Binder design against the AbiEi antitoxin C-terminal domain-containing protein

A tyrosine projecting from a helix sat at the heart of the site, with a histidine one turn away and lysines and arginines scattered around it. The target was the AbiEi antitoxin C-terminal domain-containing protein, and the binder was a 66-residue minibinder with two helices and an acidic tail. All structures and binding outcomes here were computed, not measured.

Target sequence: MMVSGLSAKEVEVVSFLEFEKKYYFARKDVEKFFKNRSLMNYYLHKLMKKKRIIKLNKSRYFLVPIKAKKGFWAEHPLVLVDEMMNGSDYFVGGAYAKYYWKFIEQIPREIDVYTTKRQGSRRIFNVKINFHRTTRNNLKNAVVRRMMGRSFFILNKNKIAKESKWQWN

Starting binder: NKEEAMRRLDELVAEMQEVEQLLKASGGNDAEAKRTLDDLEREFARIMTDYFGADFDDDDDDDDDQ

Modelled complex:
Amino acid sequence: MMVSGLSAKEVEVVSFLEFEKKYYFARKDVEKFFKNRSLMNYYLHKLMKKKRIIKLNKSRYFLVPIKAKKGFWAEHPLVLVDEMMNGSDYFVGGAYAKYYWKFIEQIPREIDVYTTKRQGSRRIFNVKINFHRTTRNNLKNAVVRRMMGRSFFILNKNKIAKESKWQWN
Amino acid sequence: NKEEAMRRLDELVAEMQEVEQLLKASGGNDAEAKRTLDDLEREFARIMTDYFGADFDDDDDDDDDQ
């Protein structure tokens, strides 16, 4: 039975991704369904317009599970950030790092990401991500941590004691 | 604008599918249908480049596809 609102080709692509559990995917993961890049890009654009996928960066996407329509699906913020940053050149700092290391108990509504690549903010579902441009030297203050088989970069616990002092006031 | 471009792209997809069916029915022997398909594919690619190229252009992450 066809999924409502999707064409036959769109259903074919989405069904493949769901069957393979590729909720984070790249263009190369779906190029086999299309005869050329232009057609592939058009169908990706249509899926984005239908909010069935979300573009994370120039080549990576998130497949919105059917149950997650209208933002009911909560993706883990640390996994999402790592995928957005292609696993490099960043660390999570600020309040979310304090929460991660248990300096505070309340889950922050926003995530501060320090990176050499960009400045600004973006909202994906219920997660607001603030990008703060920083230096490569400052990235050395990060450590790698793991969660559910995934790695991510977060501010070293010791550095948080210094940094958070002013943010608590 | 992009909405008009999308309507045209949807028309092109439908037209290409129709021409592809004609080519199958002829065993690939319809030179006019083959030329028509080539023209449709060229127009499709042109519209994608002109109106949606920035959405899929390279940026600082050139190695994403590797």
């Amino acid at each position: 039975m066809m999924v409502s609102g999707l064409s036959a080709k769109e259903v074919e692509v989405v069904s493949f991704l769901e069957f393979e559990k590729k909720y984070y995917f790249a263009r190369k993961d779906v190029e086999k369904f299309f005869k050329n890049r232009s057609l592939m890009n058009y169908y990706l654009h249509k899926l984005m317009k239908k909010k069935r996928i979300i573009k994370l960066n120039k080549s990576r996407y998130f497949l919105v599970p059917i149950k997650a329509k209208k933002g009911f699906w909560a993706e883990h913020p640390l996994v999402l950030v790592d995928e957005m940053m292609n696993g490099s050149d960043y660390f999570v700092g600020g309040a979310y790092a304090k929460y991660y290391w248990k300096f505070i108990e309340q889950i922050p509504r926003e995530i501060d990401v320090y990176t050499t690549k960009r400045q600004g903010s973006r909202r994906i579902f219920n997660v607001k991500i603030n990008f703060h441009r920083t230096t490569r030297n400052n990235l050395k203050n990060a450590v790698v941590r793991r969660m559910m088989g995934r790695s991510f970069f977060i501010l070293n616990k010791n550095k948080i004691a210094k940094e958070s002092k002013w943010q608590w006031n | 604008n992009k909405e008009e471009a999308m309507r045209r792209l949807d028309e092109l997809v439908a037209e290409m599918q129709e021409v592809e069916q004609l080519l199958k029915a002829s065993g690939g022997n319809d030179a006019e249908a083959k030329r028509t398909l080539d023209d449709l594919e060229r127009e499709f690619a042109r519209i994608m480049t002109d109106y949606f190229g920035a959405d899929f252009d390279d940026d600082d992450d050139d190695d994403d596809d590797q």

At the start, binder Met6, Leu9, Phe44 and Met48 surrounded that tyrosine, Tyr42, and binder Asp10 hydrogen-bonded to it. Binder Phe52 and Phe56 lay against target His45, while acidic side chains paired with target Lys35 and Lys46. This binder was the first baseline, meaning the best design so far, from which the next was made.

Design 1. Applied together, L9Y, E41R, F52N and D59N were predicted to be highly detrimental to binding. The binder could no longer be placed reliably, so the baseline stayed. Binder Leu9 had rested on target Tyr42, Phe52 on target His45, and Glu41 had paired with target Lys35, whereas Asp59 only grazed the target. Charge reversal beside a lysine and altered packing were both plausible causes.

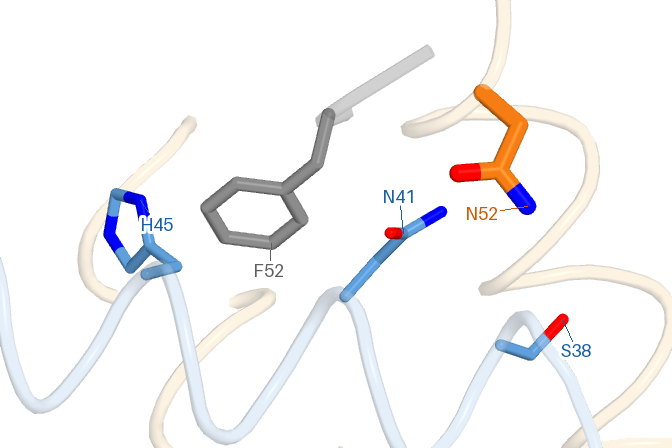
F52N laid onto the earlier pose, with the old side chain gray, the new one orange, and target Ser38, Asn41 and His45 blue. These views use one predicted model apiece and draw its polar contacts as dashes; a bond that most other predictions lack is treated as absent in the text.

Design 2. Once A31P, D58E and D65F were in the sequence, predicted affinity was higher. None of the replaced residues had made steady contact. Now the longer binder Glu58 formed salt bridges with target Arg27 and Arg37, and binder Phe65 settled against target Arg118 and Phe131, a surface suited to a ring. Binder Pro31 stayed uninvolved, and Glu20 lost its bridge to target Lys35. Anchoring the tail probably helped, and all three mutations entered the baseline.

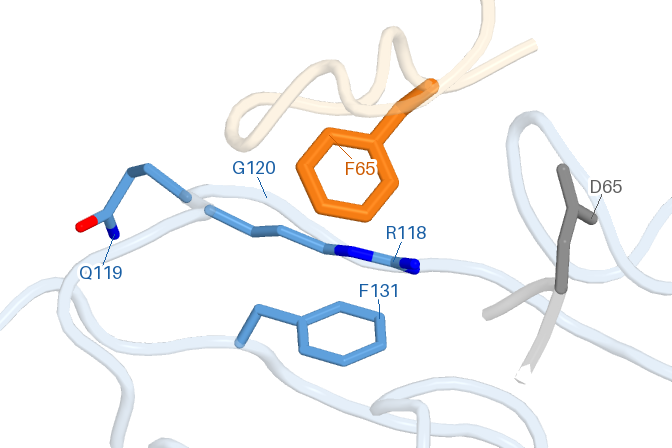
D65F near target Arg118, Gln119, Gly120 and Phe131, with the old binder laid onto the new pose.

Design 3. Against the target, E20W, E41Q and F52Q made for a far worse predicted binder, and they were dropped. No dependable binding arrangement emerged. Binder Glu20 had only skimmed target Lys35, but Glu41 had formed a salt bridge to it, which neutral glutamine cannot do. Losing that charge, or the binder's ring against target His45, may have been responsible.

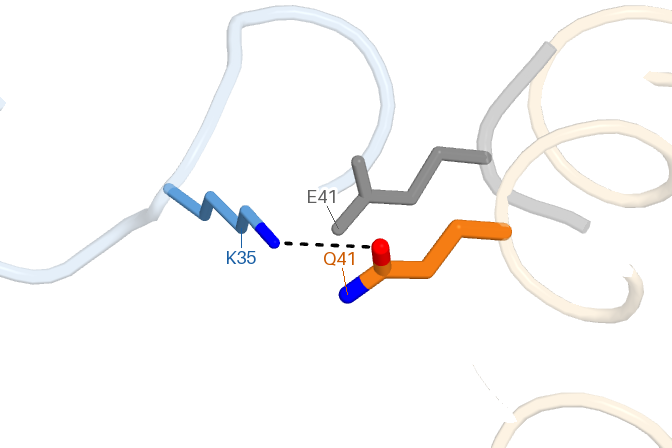
E41Q beside target Lys35.

Design 4. The prediction was that V13H and D55E strengthened binding. Binder Val13 had touched only target Tyr42; histidine also reached target Leu39 and Tyr43 and hydrogen-bonded to the latter. Binder Glu55 kept the backbone hydrogen bond to target Lys55, adding a hydrogen bond to target His45 and contact with target Met48. Binder Glu20 also regained its salt bridge. Both larger side chains seemed to span gaps, and the pair joined the baseline.

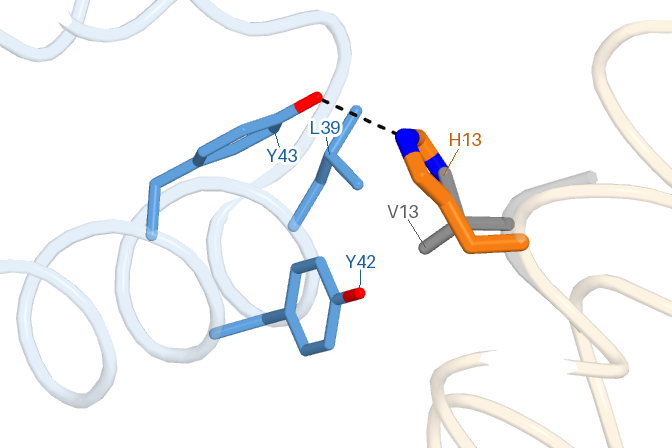
V13H among target Leu39, Tyr42 and Tyr43.

Design 5. In this binder, D10Q, M48P and D61E were predicted to harm binding severely, and were not kept. The binder's position became uncertain. Its Asp10 had linked target Tyr42 and Lys46, its Met48 had covered target Ser38, Asn41 and Tyr42, and its Asp61 had no lasting partner. Glutamine removed a paired charge, and proline probably disturbed the second helix.

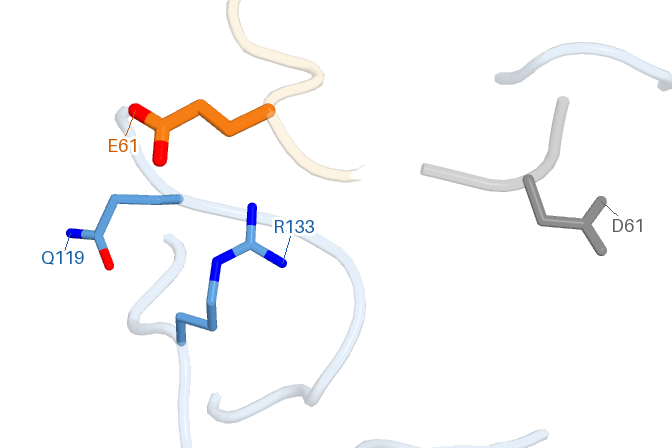
D61E laid onto the earlier pose, near target Gln119 and Arg133.

Design 6. With L9R, D10P, A54K and D64I in place, expected affinity was much lower. No trustworthy complex was obtained, and the baseline stood. Binder Leu9 and Asp10 had both engaged target Tyr42, so a charge and a helix-breaking proline there were likely disruptive. Isoleucine also could not reproduce the salt bridge from binder Asp64 to target Arg133, and binder Ala54 had been near target Lys58, an awkward neighbour for another lysine.

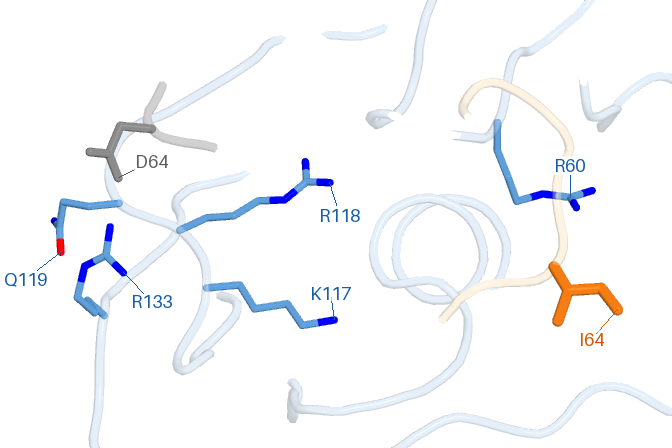
D64I laid onto the earlier pose, near target Arg118, Gln119 and Arg133.

Design 7. E41W, M48F and F52T gave a much poorer binder in the model and were discarded. The old residues had supplied a salt bridge to target Lys35 and packing along the target helix from Ser38 to His45. The new ones changed both the charge and the shape of that face, but without a reliable placement their effects could not be traced.

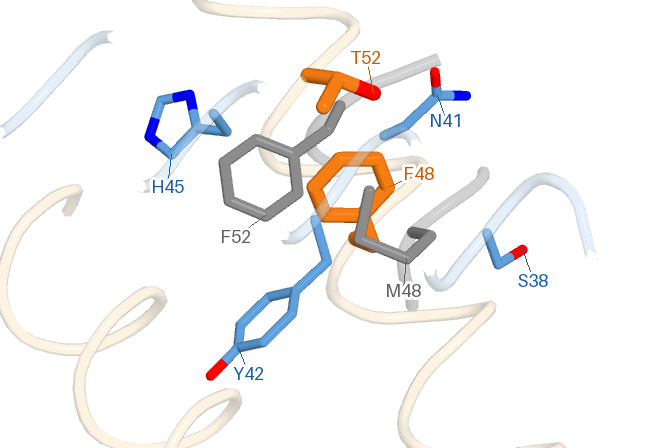
M48F and F52T facing target Ser38, Asn41, Tyr42 and His45.

Design 8. The calculation suggested that L9G and E55R greatly weakened binding, so neither was retained. Binder Gly9 scarcely reached target Tyr42, and binder Arg55 lost the glutamate's contacts with target His45, Met48 and Lys55. The binder shifted, loosening the packing of its own Met48 and Phe56. Glycine may have left a hollow, while arginine may have been repelled by the basic surroundings.

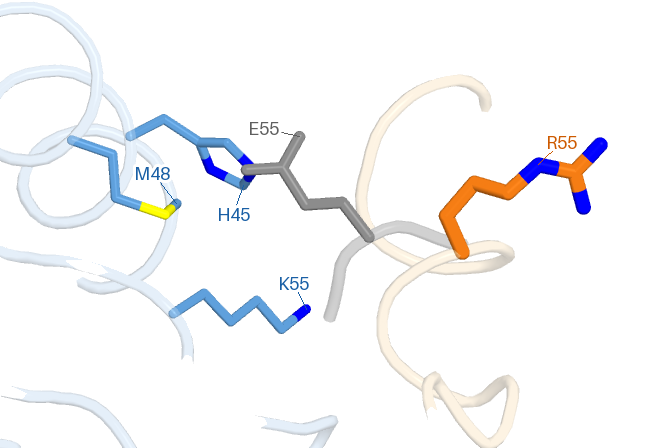
E55R near target His45, Met48 and Lys55.

Design 9. Applied to the baseline, F56N and D61Q were predicted to be roughly neutral. Binder Phe56 had lain against target Arg27, Asn41, Leu44, His45 and Met48; asparagine kept contact with Asn41 and hydrogen-bonded to Arg27. Binder Gln61 just brushed target Lys117, and binder Asp57 gained a salt bridge to target Lys58. Polar contacts may have offset the lost packing, so the ring appeared dispensable in this combination. The baseline was unchanged.

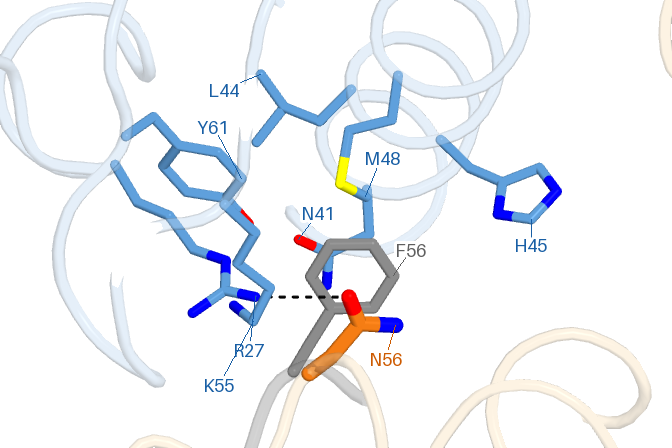
F56N among target Arg27, Asn41, Leu44, His45 and Met48.

Design 10. Once H13L, M48F and F56A were introduced, computed affinity fell sharply, and the baseline remained. Binder Leu13 still touched target Tyr42 and Tyr43 but lost the hydrogen bond, while binder Phe48 kept the methionine's partners. Binder Ala56 hardly reached the target, and neighbouring Glu55 lost its contacts. Gains at binder Met6 and Asp10 apparently did not compensate.

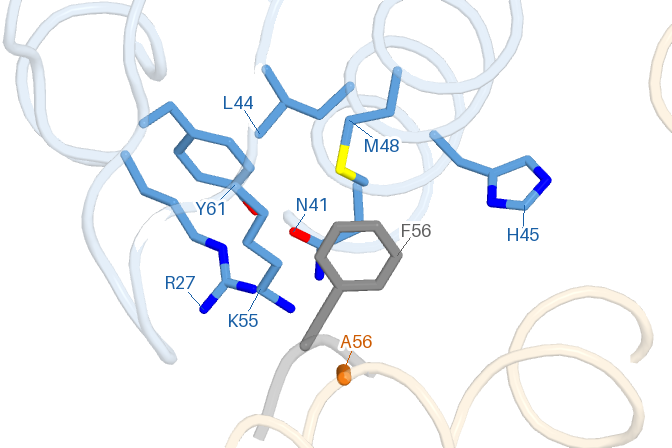
F56A near target Arg27, Asn41, Leu44, His45 and Met48.

Design 11. M6V and F44R made for a far weaker predicted binder, with no credible docking position, and were set aside. Binder Met6 had contacted target Tyr42 and His45, and binder Phe44 had covered target Ser38, Leu39 and Tyr42. Shortening one and charging the other probably broke up the nonpolar enclosure around the tyrosine.

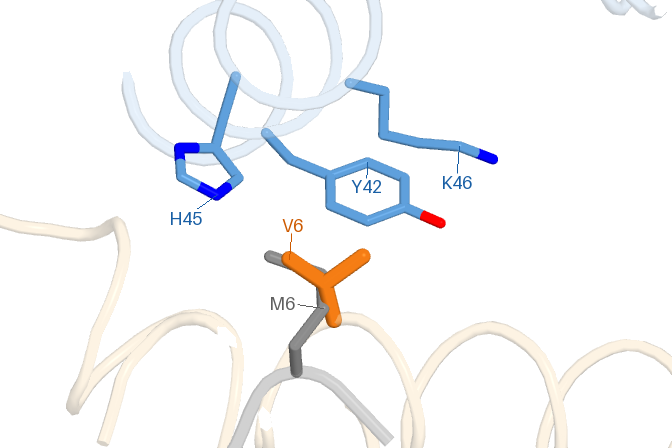
M6V beside target Tyr42, His45 and Lys46.

Design 12. The expectation was that D10E and F52N weakened binding greatly, and they were not adopted. Binder Glu10 preserved the salt bridge to target Lys46 but touched target Tyr42 without hydrogen-bonding. Binder Asn52 contacted target Asn41 instead of His45. The binder moved, bringing its Tyr51 onto that histidine and costing its Glu55 and Phe56 their backbone hydrogen bonds. Either mutation could have caused the slip.

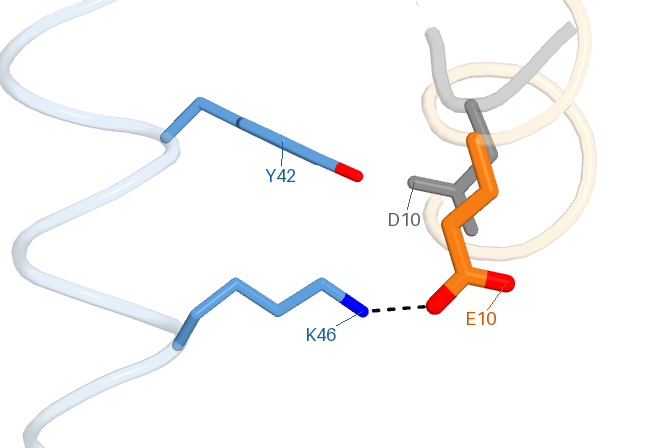
D10E beside target Tyr42 and Lys46.

Design 13. Together, K2R, S26A, D60A and D63P were predicted to benefit binding. Binder Ala60 gained a backbone hydrogen bond to target Lys58. Binder Pro63 exchanged a salt bridge with target Arg118 and a backbone bond with target Lys117 for a backbone bond to Arg118, while binder Asp62 newly engaged target Asn57 and Lys58. Binder Arg2 only grazed the target, and Ala26 made no steady contact. A stiffer, better-seated tail was one possible explanation. All four mutations entered the baseline.

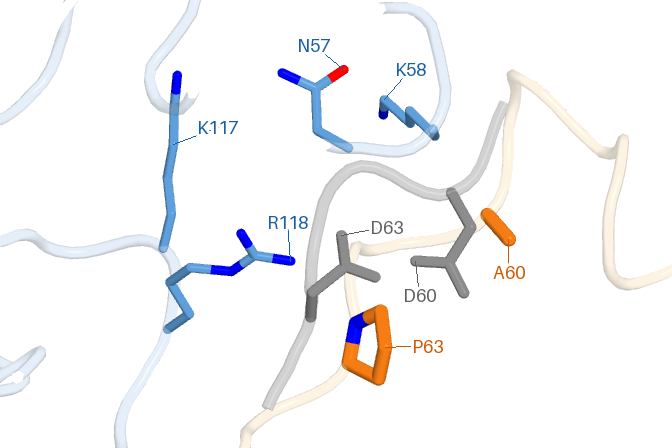
D63P and D60A near target Asn57, Lys58, Lys117 and Arg118.

Design 14. With F56Y and D59N in the sequence, predicted affinity was lower, and both were dropped. Binder Tyr56 hydrogen-bonded to target His45 but stopped packing against target Arg27 and Leu44, and binder Glu55 lost its own bond to that histidine. Binder Asn59 remained peripheral, and Ala60 lost its backbone bond. The added hydroxyl may have displaced more useful interactions than it supplied.

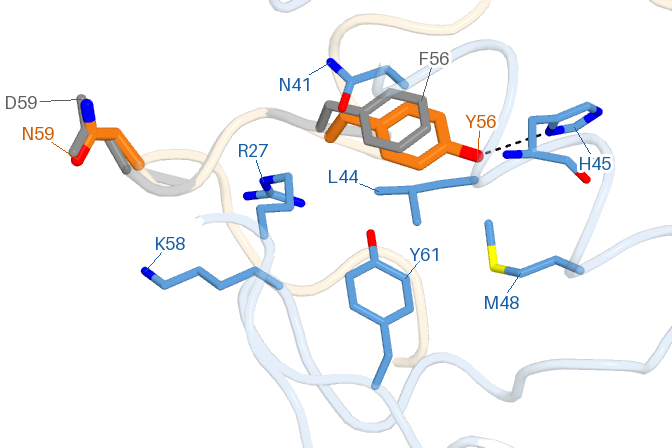
F56Y and D59N with target Arg27, Leu44, His45 and Lys58.

Design 15. Against the target, R2K and E58R yielded a worse modelled binder, so the baseline held. Binder Glu58 had formed a salt bridge with target Arg27; arginine instead made a backbone hydrogen bond to target Lys55, while binder Glu55, Ala60 and Asp62 each lost an interaction. Binder Lys2 gave up only a glancing contact, making the charge reversal the likelier cause.

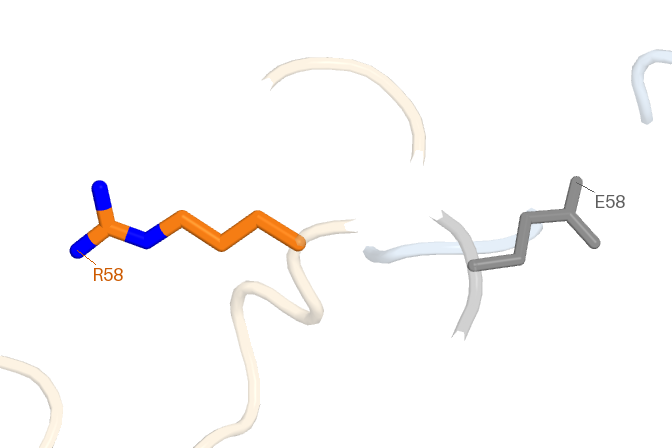
E58R with the old binder laid onto the new pose and no target residue close enough to draw.

Design 16. The model indicated that F44N and F56R weakened binding severely, and neither was carried forward. The complex could not be placed with confidence. Binder Phe44 had flanked target Tyr42, and binder Phe56 had spanned target Arg27 and the helix around His45. Removing both rings while bringing a positive charge toward that arginine was probably too much to tolerate.

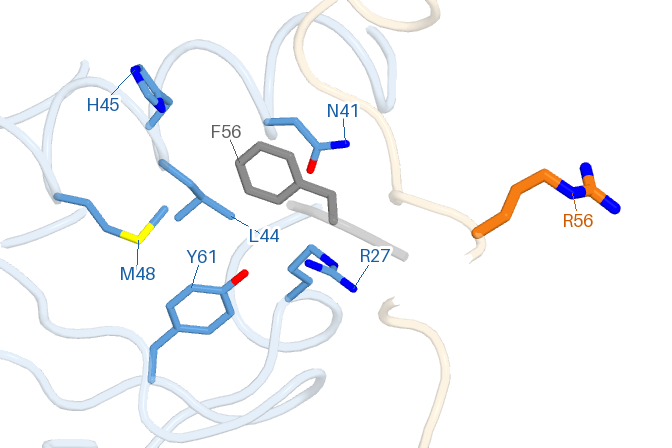
F56R laid onto the earlier pose, among target Arg27, Asn41, Leu44 and His45.

Design 17. Applied to this binder, E55D, F56L and F65D were predicted to be detrimental, and were rejected. Binder Asp55 only skimmed target Lys55, and binder Leu56 packed against target Asn41 alone. Binder Phe65 had lain along target Arg118 through Arg122 and against Phe131, but aspartate found no steady partner there. Binder Glu58 also lost its salt bridge. Reduced reach and packing may together explain the decline.

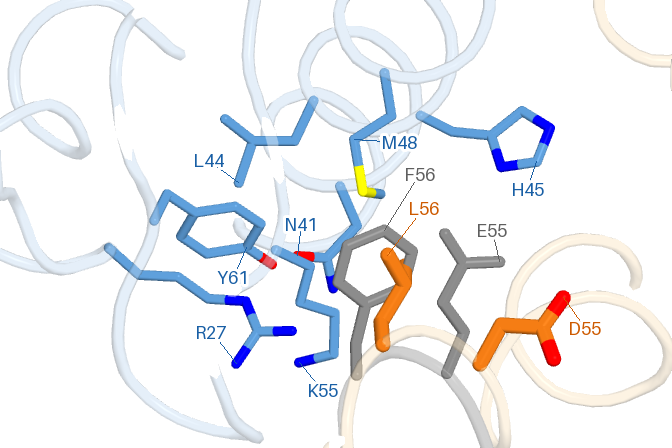
F56L and E55D near target Arg27, Asn41, His45, Met48 and Lys55.

Design 18. Once F56A, E58K and D62I were present, expected affinity was far lower, leaving the baseline as it was. Binder Ala56 lost the ring's packing, and binder Lys58 no longer engaged target Arg27. Binder Ile62 touched target Asn57 but lacked the aspartate's bonds to target Lys58 and Arg118. The binder shifted, plausibly because neighbouring anchors disappeared together.

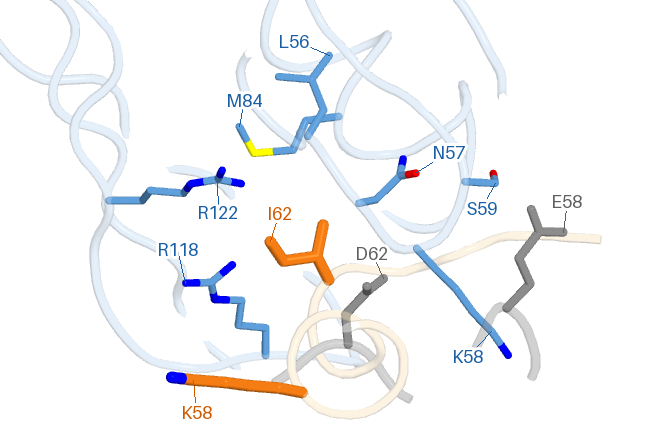
D62I and E58K with target Asn57, Lys58, Arg118 and Arg122.

Design 19. E41Y, M48H and D64N made for a much worse predicted binder and were not kept. Binder Tyr41 touched target Lys35 without a salt bridge, and binder Asn64 lost the aspartate's hold on target Gln119 and Arg133. Binder His48 kept the methionine's partners, so its contacts explained little, although binder Glu55 and Ala60 lost interactions. The missing charge pairs were a reasonable suspect.

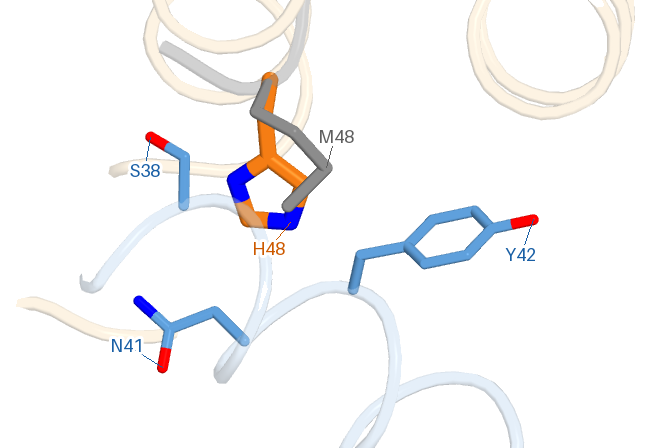
M48H facing target Ser38, Asn41 and Tyr42.

The best overall was design 13, carrying K2R, V13H, S26A, A31P, D55E, D58E, D60A, D63P and D65F. It was predicted to bind far better than the starting binder, with a confidently modelled interface.

Final binder: NREEAMRRLDELHAEMQEVEQLLKAAGGNDPEAKRTLDDLEREFARIMTDYFGAEFDEDADDPDFQ

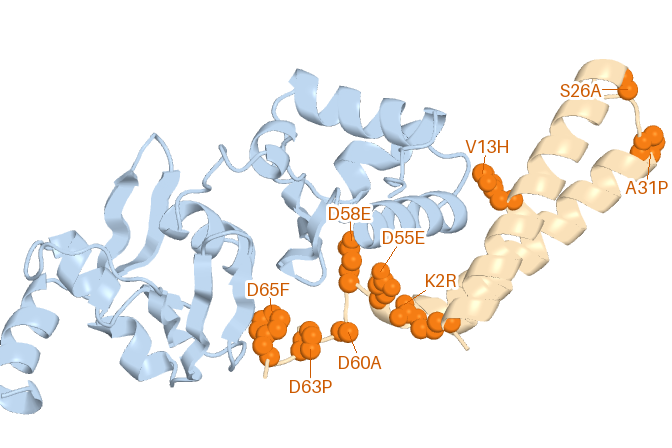
The final complex, with the target pale blue, the binder pale orange, and side chains that differ from the start as orange spheres.

The predictions favored a binder that enclosed target Tyr42 and His45 with nonpolar side chains, here binder Met6, Leu9, Phe44, Met48 and Phe52. Around them, they favored polar groups with enough reach to hydrogen-bond: binder Asp10 to target Tyr42, His13 to target Tyr43, and Glu55 to target His45. Binder position 56 suited phenylalanine, although a design with asparagine fared about as well.

Farther out, the predictions favored acids facing particular basic residues: binder Glu20 and Glu41 at target Lys35, Glu58 at target Arg27, Asp62 at target Arg118, and Asp64 at target Arg133. The tail did not need to be acidic throughout, since binder Ala60 and Pro63 bonded through their backbones and Phe65 supplied a ring beside target Phe131.

The changes to avoid were positive or neutral replacements for those paired acids, proline or glycine at helical contact positions, polar replacements for binder Phe44 or Phe52, and rings in place of binder Met48. Because every design combined mutations, these preferences were inferred from groups of changes, and none was established for a single residue.